The target was a DUF3859 domain-containing protein, with this sequence: MRHLALLLLLAGPAFAGAGPSFAGSSEMAGQSFSTAPMQLLERGVICQITAEGARPAPETEQGVINLVEPGRRIDVATAVVPAALGISFGIRFMLADDAPPMALRVVVTHPPMGSRAIERESWVTNAVPGAPGLSLFTFEYPYEMVEGAWTMALEAGGARLLEQHFTVVPAEAAAPVLAACAGPAPMS

The starting minibinder had 66 residues: QYFDPGSVSDEEFAKSLAEYLKKVREKEGKTDPVTKEEIYDFFYELPGFDLPDYILDIVAKYVLGE

The two are predicted to dock like this:
């Protein structure tokens, strides 16, 4: 008898799971994407947030960035953001377990803001595998509530690993989001 | 106004980098002592990597026990 081929198989192929980003499949707002080793965990609105300190961020309009509890979760999963004071929005993300730690540049683009017509702001955040990151913008002043297309992106060494698109709209055009933020009362 | 978690310090970040270098060296079977030049070359050669030198100095102190 021939002893075939008990060794015929390299164990099933190592699937990289390198599927295309689903963000790339949306035709209109289909510019949102994430690519390995970066993963988008959540995106949307945080109704109310409390700073736990601040640190310098000279490439932002305010020159500082507020600190937030690392475990803070998105309150309303949406890409449609009401232009209302006190509303925050953004992304929650994480590096894959086998990725190197990275110094990420967070890049936010928006329509012209303020008298200097700023359209792009950025800062650096250090990311380690297994620890979720969170990048948010909060409307604190009326001039910041610029309606239109916003993007939040994560870059490493000039390569963009994640890009999330938002649309900021007049508050009344996102009434369901504001209603979700207004309280525990069921909808009244 | 922008918000970001404050939980990862420069020293915790540098520690994570040191552990990553250690994992890569173990996977490659390297047992010789690491040199400072090897640390810098390793991180400068990573694609898309953009670390400031002061972070790599902390990593070197961590790895070399200084």
């Amino acid at each position: 008898m021939r002893h075939l081929a008990l060794l015929l198989l390299l164990a099933g192929p190592a699937f990289a799971g390198a599927g295309p980003s689903f963000a790339g499949s949306s035709e209109m707002a289909g510019q949102s994407f994430s690519t390995a080793p970066m993963q988008l965990l959540e995106r949307g609105v945080i109704c109310q947030i409390t700073a736990e300190g601040a640190r310098p961020a000279p490439e932002t309009e305010q020159g500082v960035i507020n600190l937030v509890e690392p475990g803070r979760r998105i309150d309303v999963a949406t890409a449609v953001v009401p232009a209302a004071l006190g509303i925050s929005f953004g992304i929650r993300f994480m590096l894959a377990d086998d990725a190197p730690p990275m110094a990420l540049r967070v890049v936010v683009t928006h329509p012209p803001m303020g008298s200097r017509a700023i359209e792009r702001e950025s800062w650096v955040t250090n990311a380690v595998p297994g620890a979720p990151g969170l990048s948010l913008f909060t409307f604190e002043y009326p001039y910041e509530m610029v309606e239109g297309a916003w993007t939040m992106a994560l870059e490493a060494g000039g390569a963009r690993l994640l890009e999330q698109h938002f649309t900021v709209v007049p508050a009344e055009a996102a009434a369901p989001v504001l209603a979700a933020c207004a309280g525990p009362a069921p909808m009244s | 106004q922008y918000f970001d978690p404050g939980s990862v310090s420069d020293e915790e970040f540098a520690k994570s980098l040191a552990e990553y270098l250690k994992k890569v060296r173990e996977k490659e079977g390297k047992t010789d002592p690491v040199t400072k030049e090897e640390i810098y070359d390793f991180f400068y050669e990573l694609p898309g990597f953009d670390l400031p030198d002061y972070i790599l100095d902390i990593v070197a102190k961590y790895v070399l026990g200084e």

The site consisted largely of target strands around I65 to V68, W123 to N126 and L134 to T138, together with a loop carrying P100 and P101. The binder laid its N-terminal segment along the strands and its first helix against the loop. No binding measurements lie behind this account; structures and effects alike are predictions. Each design was built from the best so far, the parent sequence, and compared with it.

The first design combined F13S and F49I. In the binder's first helix, F13 had rested on target P101, M102, A103 and N126, while loop residue F49 only grazed target P101 and G157. The pair was strongly disfavored by the calculation, and no reliable binding mode emerged. Serine probably left the patch under the ring uncovered, although F49I may have contributed.

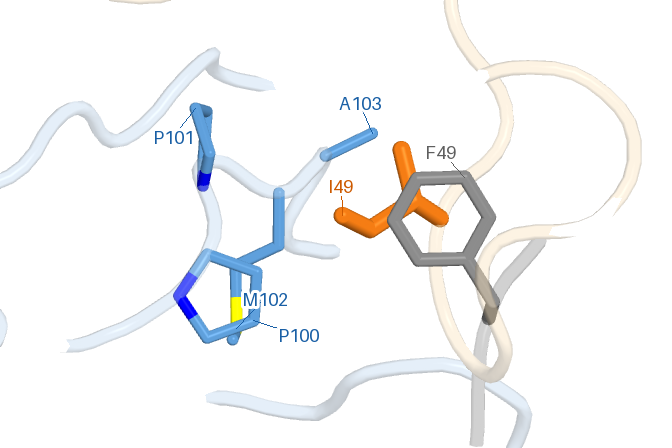
F49I near target P100, P101, M102 and A103, with the old side chain gray, the new one orange and target residues blue. Here and below, any dashes link polar atoms that lie close in one sampled model; the text follows the consensus of the predictions, so the two can differ.

Next came F3K and G6T. On the binder's strand, F3 had touched target I49, A51, N66, V68, L136 and T138; G6, just beyond, brushed L67 and V68. This design scored above the parent sequence and replaced it. K3 formed a salt bridge with target E140 and a hydrogen bond with T138, while T6 met G133 and bonded to the L134 backbone. Either set of polar contacts could explain the gain.

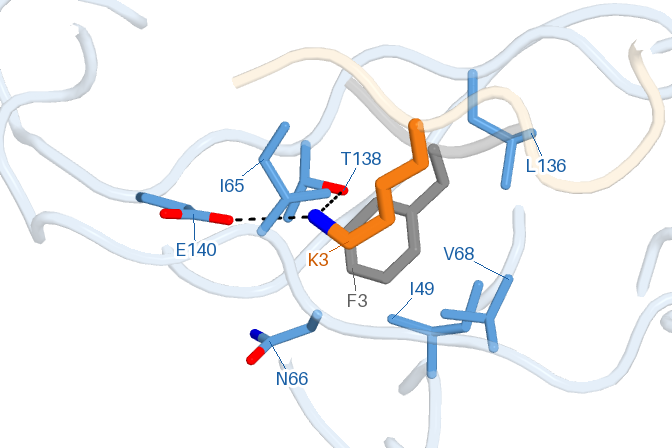
F3K among target I49, N66, V68, L136, T138 and E140.

Y2I and D50H changed two binder loops, where Y2 had leaned on target W123 and D50 had no lasting partner. Together they were predicted to be deleterious. I2 reached target T60, I65, W123 and F137, but binder K3, S7 and V8 each lost some packing. Local gains may have come at the neighbors' expense.

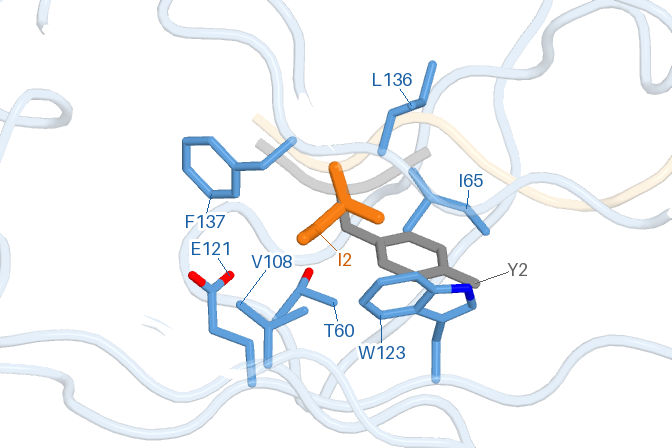
Y2I beside target T60, I65, W123 and F137.

Another design paired Y2W, again beside target W123, with V8Y. Binder loop residue V8 had touched target N126 and V128, hydrogen bonding to N126 through its backbone. The result scored below the parent sequence. W2 entered a largely hydrophobic pocket including target V108, W150 and M152, whereas Y8 touched V128 and A131 and left N126. Losing those backbone bonds may have outweighed the extra burial.

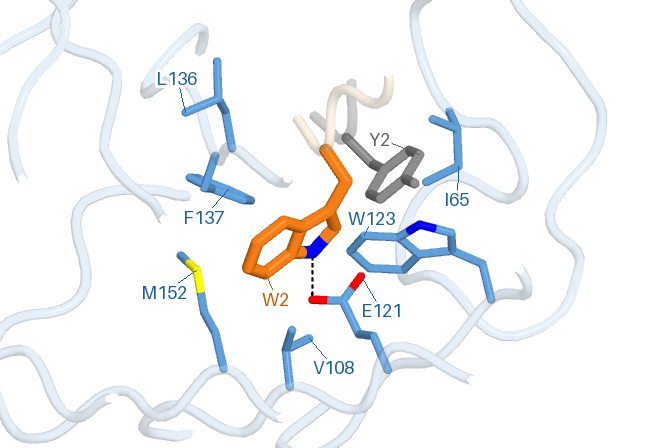
Y2W among target I65, V108, W123, F137 and M152.

Q1K and S16R followed. Binder Q1 had touched target E140 and used its backbone to bond with T138 and E144; helical S16 lay on target P101 and V128. The calculation disfavored the pair. K1 formed no salt bridge despite the nearby acids, and R16 exchanged P101 for a bond to the target's P129 backbone. A long, charged side chain may fit this proline-rich surface poorly.

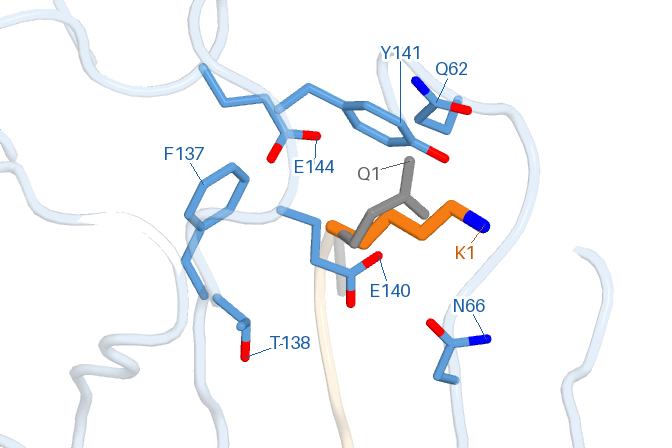
Q1K near target Q62, T138, E140 and E144.

Y2W was then combined with K3R. Binder Y2 had contacted target W123, and K3 had engaged I49, V68, L136, T138 and E140. The combination was predicted to be damaging. R3 preserved the salt bridge but lost target I49, and W2 again packed extensively. The contacts offered no clear explanation, but filling that pocket with tryptophan had paid off in neither pairing.

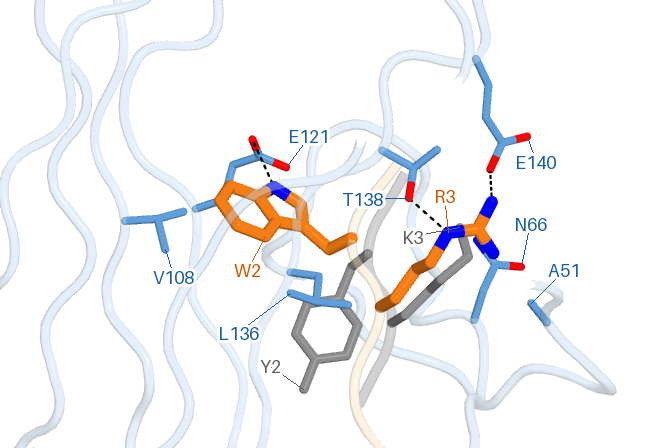
Y2W and K3R with target V108, E121, L136, T138 and E140.

In the first helix, F13H and S16A replaced the ring lying on target P101 to A103 and N126, and the serine touching P101 and V128. This design scored far below the parent sequence and could not be placed with confidence. Histidine is smaller and more polar than phenylalanine and may have covered the patch poorly, though its effect was not isolated.

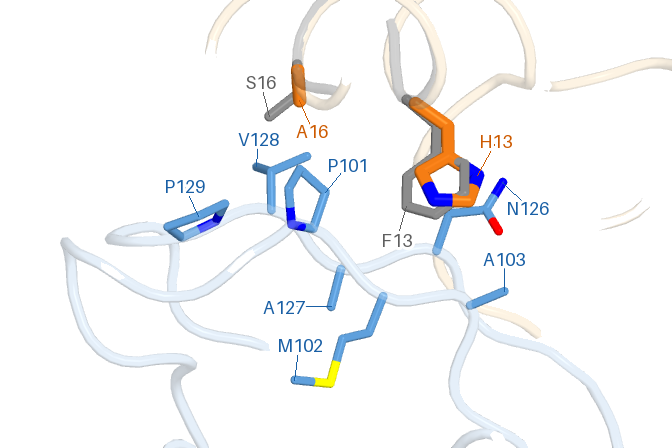
F13H and S16A, laid onto the earlier design's pose, near target P101, A103, N126 and V128.

F13Y addressed the same patch, accompanied by E45I in the second helix, where the glutamate had only skimmed target H3. The calculation strongly disfavored them. Y13 retained target P101, M102 and N126 but lost A103, and I45 made no persistent contact. The added hydroxyl may have been hard to accommodate, although such modest contact changes hardly explained so large a drop.

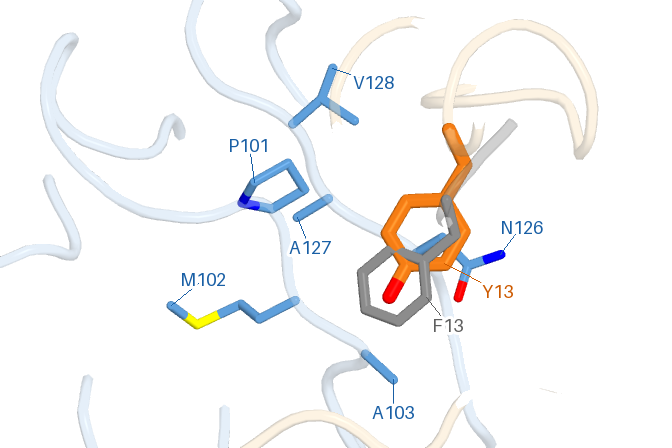
F13Y against target P101, M102, A103 and N126.

T6Y and Y20I altered both parts of the interface. Binder T6 had contacted target G133 and the L134 backbone, while helical Y20 covered A99, P100 and P101. The pair was predicted to be highly deleterious, with no dependable structure for the complex. Aromatic rings stack well on prolines, so losing Y20 was one plausible cause; crowding at position 6 was another.

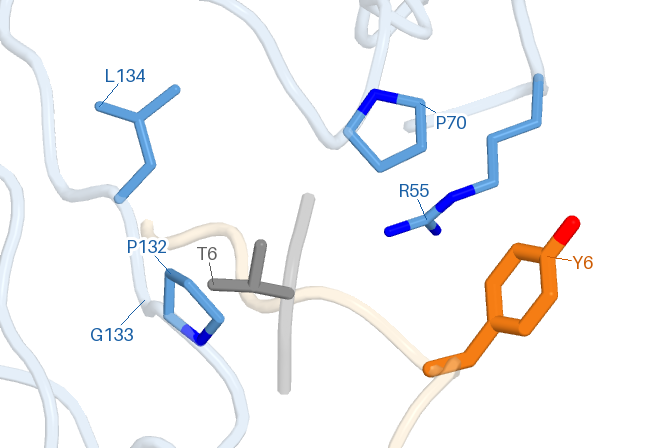
T6Y, laid onto the earlier design's pose, near target P70, G133 and L134.

Then came F13W with L17R. These binder residues, a helical turn apart, had shared target P101, with F13 also reaching M102, A103 and N126. The design scored far below the parent sequence, and its placement was uncertain. A bulkier ring, a charge against a nonpolar surface, or both may have kept the helix from settling.

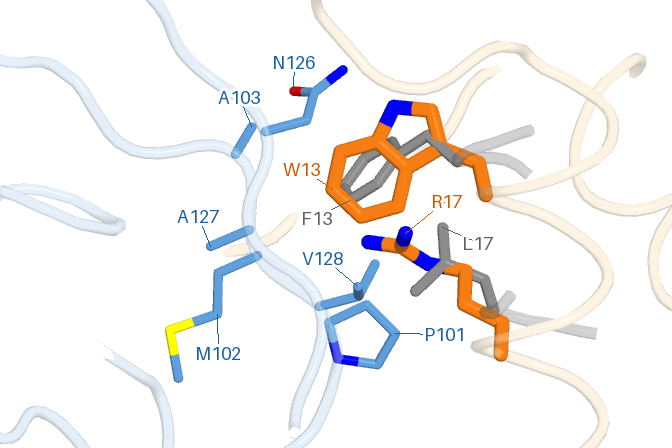
F13W and L17R near target P101, M102, A103 and N126.

D4E and F13I changed a strand residue that had hydrogen bonded to target W123 and T125, along with that same helical ring. This pair was disfavored by the calculation. E4 kept those bonds and made a salt bridge with target R55, but I13 lost M102 and A103, and binder Y20 slipped off P101. Poorer helix packing may have outweighed the strand's gains.

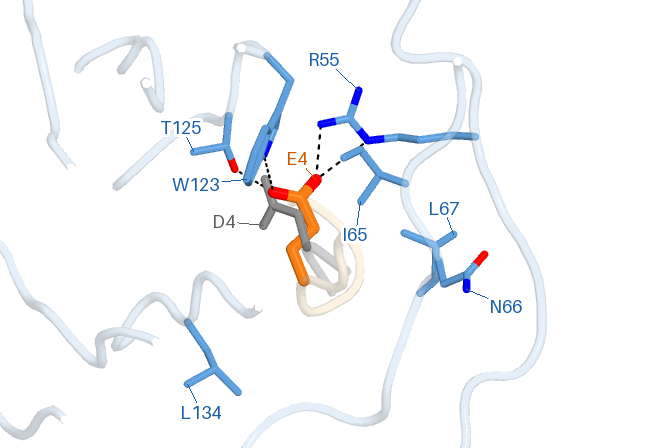
D4E among target R55, I65, N66, W123 and T125.

The next design carried D4Y, P5Q and G48P. Binder D4 had bonded to target W123 and T125, P5 had rested on V68, P70 and L134, and loop residue G48 had paired backbones with target G157. The combination was predicted to be beneficial and became the parent sequence.

The pose changed, with the strand apparently sliding by one residue. Y4 occupied the surface originally used by binder F3, including target I49, A51, L136 and T138. Q5 paired with the backbone of target N66 and V68 and hydrogen bonded to W123, S135 and the L134 backbone, while P48 touched target A156. Proline lacks a backbone NH, so replacing P5 plausibly allowed the new pairing, though no substitution was tested alone.

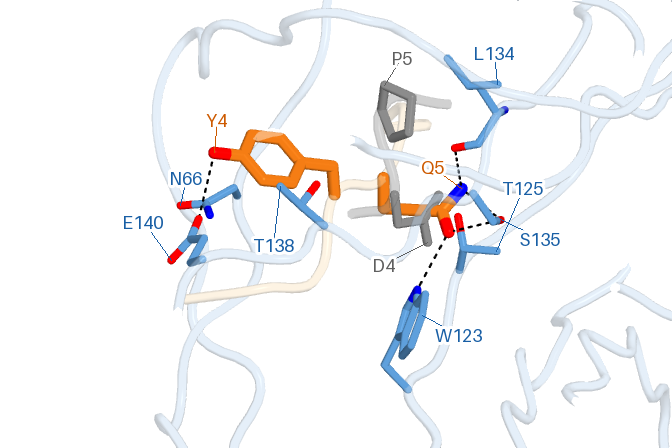
D4Y and P5Q, with the old binder laid onto the new pose, near target N66, W123, S135, T138 and E140.

On this background came Q1M and I55A. Binder Q1 had touched target Q62, V64 and N66, with its backbone bonding to N66 and E140; I55, in the third helix, had no regular target partner. The design scored below the parent sequence. M1 merely brushed target Q62, and Y4 lost its bond to E140. Alanine might also have weakened the binder's own packing.

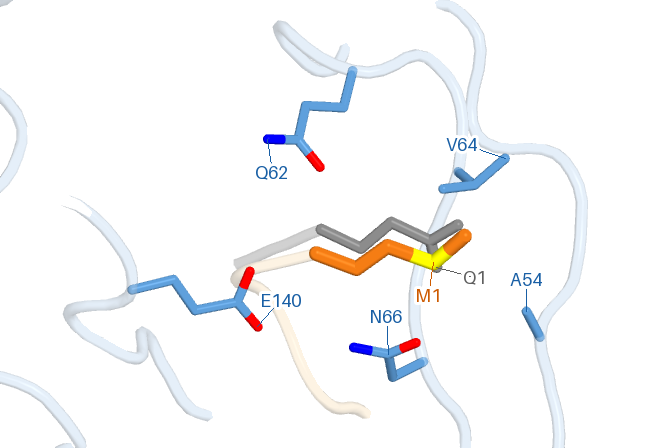
Q1M near target Q62, V64, N66 and E140.

Q1M was also paired with Y2L. Besides removing the same glutamine, this replaced a tyrosine that had touched target E121, F137 and E144 and paired backbones with T138. The change was predicted to be neutral and was not carried forward. L2 kept the backbone bond, while M1 took up target E121, F137 and E144, perhaps compensating for the missing ring.

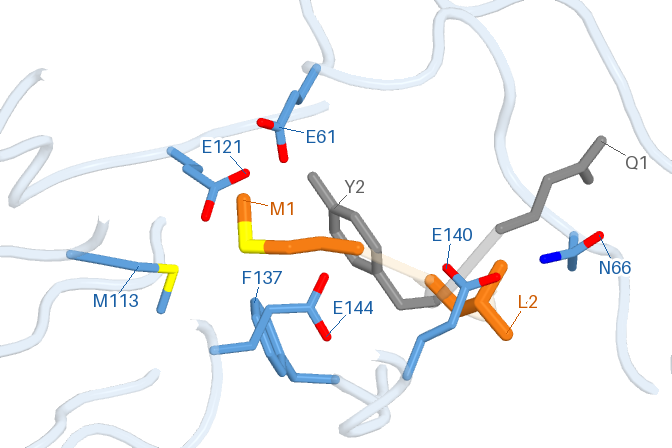
Q1M and Y2L, with the old binder laid onto the new pose, near target E121, F137, E140 and E144.

Y4S and T6W came next. Binder Y4 had covered target I49, A51, N66, L136 and T138, while T6 sat against V68 and L134 and bonded to T125 and L134. They were predicted to be severely damaging. The pose shifted, S4 retained only target N66 and L136, and W6 touched P70, keeping just the backbone pairing with L134. The site seemed to prefer bulk at position 4 and compactness at 6.

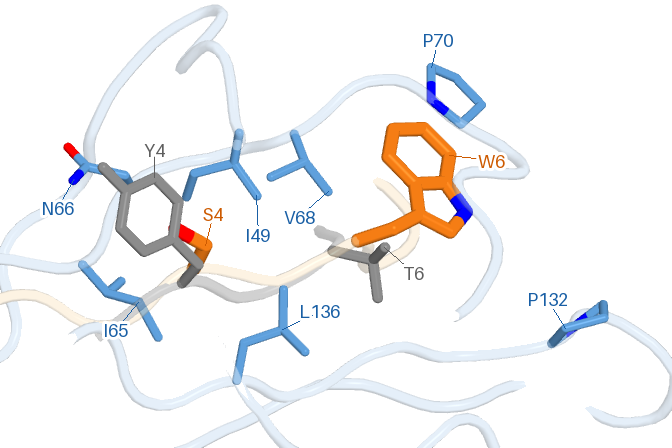
Y4S and T6W among target I49, N66, V68, P70 and L136.

Another design joined Q1M to L51D. Binder Q1 had lain against target Q62, V64 and N66, and loop residue L51 had no sustained target contact. The calculation favored this design, making it the parent sequence. M1 only grazed target E140 and D51 found no steady partner, so the contacts did not explain the gain. Since Q1M had not helped in its other pairings, an effect of aspartate within the binder was one possibility.

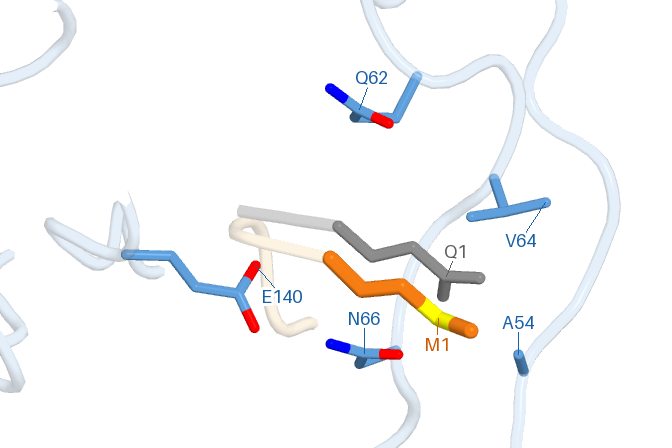
Q1M beside target A54, Q62, V64, N66 and E140.

T6K and V8N altered the loop after the binder's strand. T6 had contacted target V68, T125, G133 and L134, and V8 had rested on N126. The pair scored far below the parent sequence. N8 bonded to the target's N126 backbone, but K6 turned to P70 and lost the side-chain bond to the L134 backbone. As with tryptophan, a longer residue apparently could not replace threonine's closely held hydroxyl.

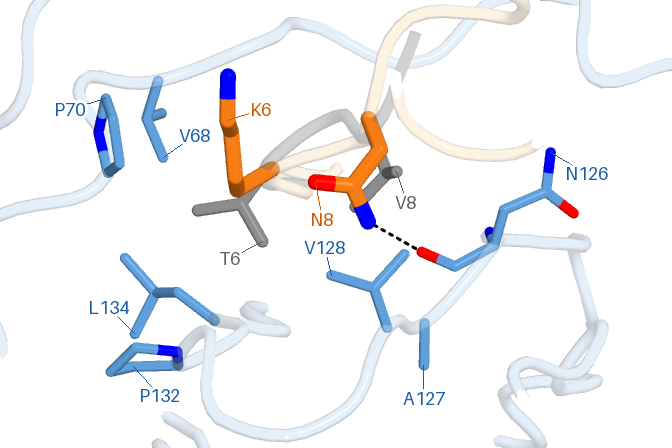
T6K and V8N near target V68, P70, N126, V128 and L134.

Q5S was combined with P48G. Binder Q5 had bonded through its side chain to target W123, S135 and the L134 backbone, whereas P48 lightly touched A103 and G157. The design was strongly disfavored by the calculation. S5 kept the strand pairing and bonded to target T125 but lost the glutamine's network, and G48 remained peripheral. Serine was probably too short to span the site.

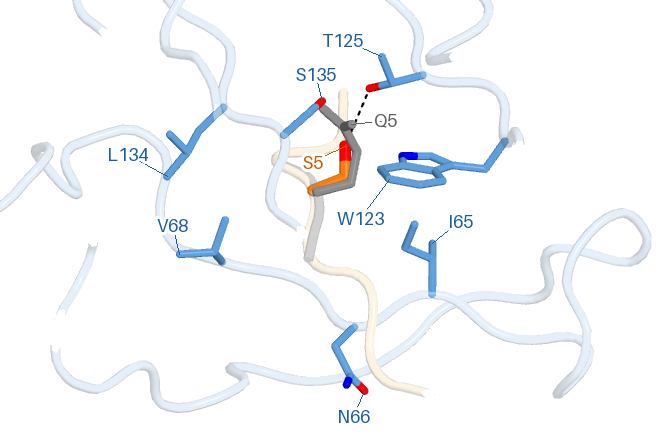
Q5S among target N66, W123, T125, L134 and S135.

The best design overall carried Q1M, F3K, D4Y, P5Q, G6T, G48P and L51D. It scored far above the start, with a confidently predicted interface, and had this sequence: MYKYQTSVSDEEFAKSLAEYLKKVREKEGKTDPVTKEEIYDFFYELPPFDDPDYILDIVAKYVLGE

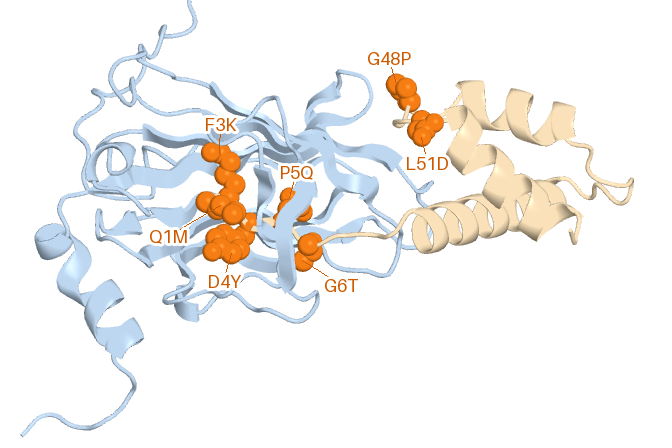
The whole final complex, with the target pale blue, the binder pale orange and side chains that differ from the start as orange spheres.

Taken together, the predictions favored a binder strand whose backbone paired with target N66 and V68 on one side and L134, L136 and T138 on the other. In the preferred register, binder K3 lay against target W123 and F137 and formed a salt bridge with E121. Position 4 suited an aromatic ring over target I49 and A51, position 5 a glutamine long enough to reach W123 and S135, and position 6 a compact threonine bonding to the L134 backbone.

On the binder's helix, the predictions favored keeping F13, S16, L17 and Y20 as a largely nonpolar face around target P101. Every design that replaced F13 was disfavored, as were those that enlarged position 6, shortened 4 or 5 to serine, put tryptophan at 2 or added arginine to that helical face. Because substitutions always came in combination, these preferences remained inferences, but predicted binding appeared to depend more on strand register and well-fitted side chains than on simply adding contacts.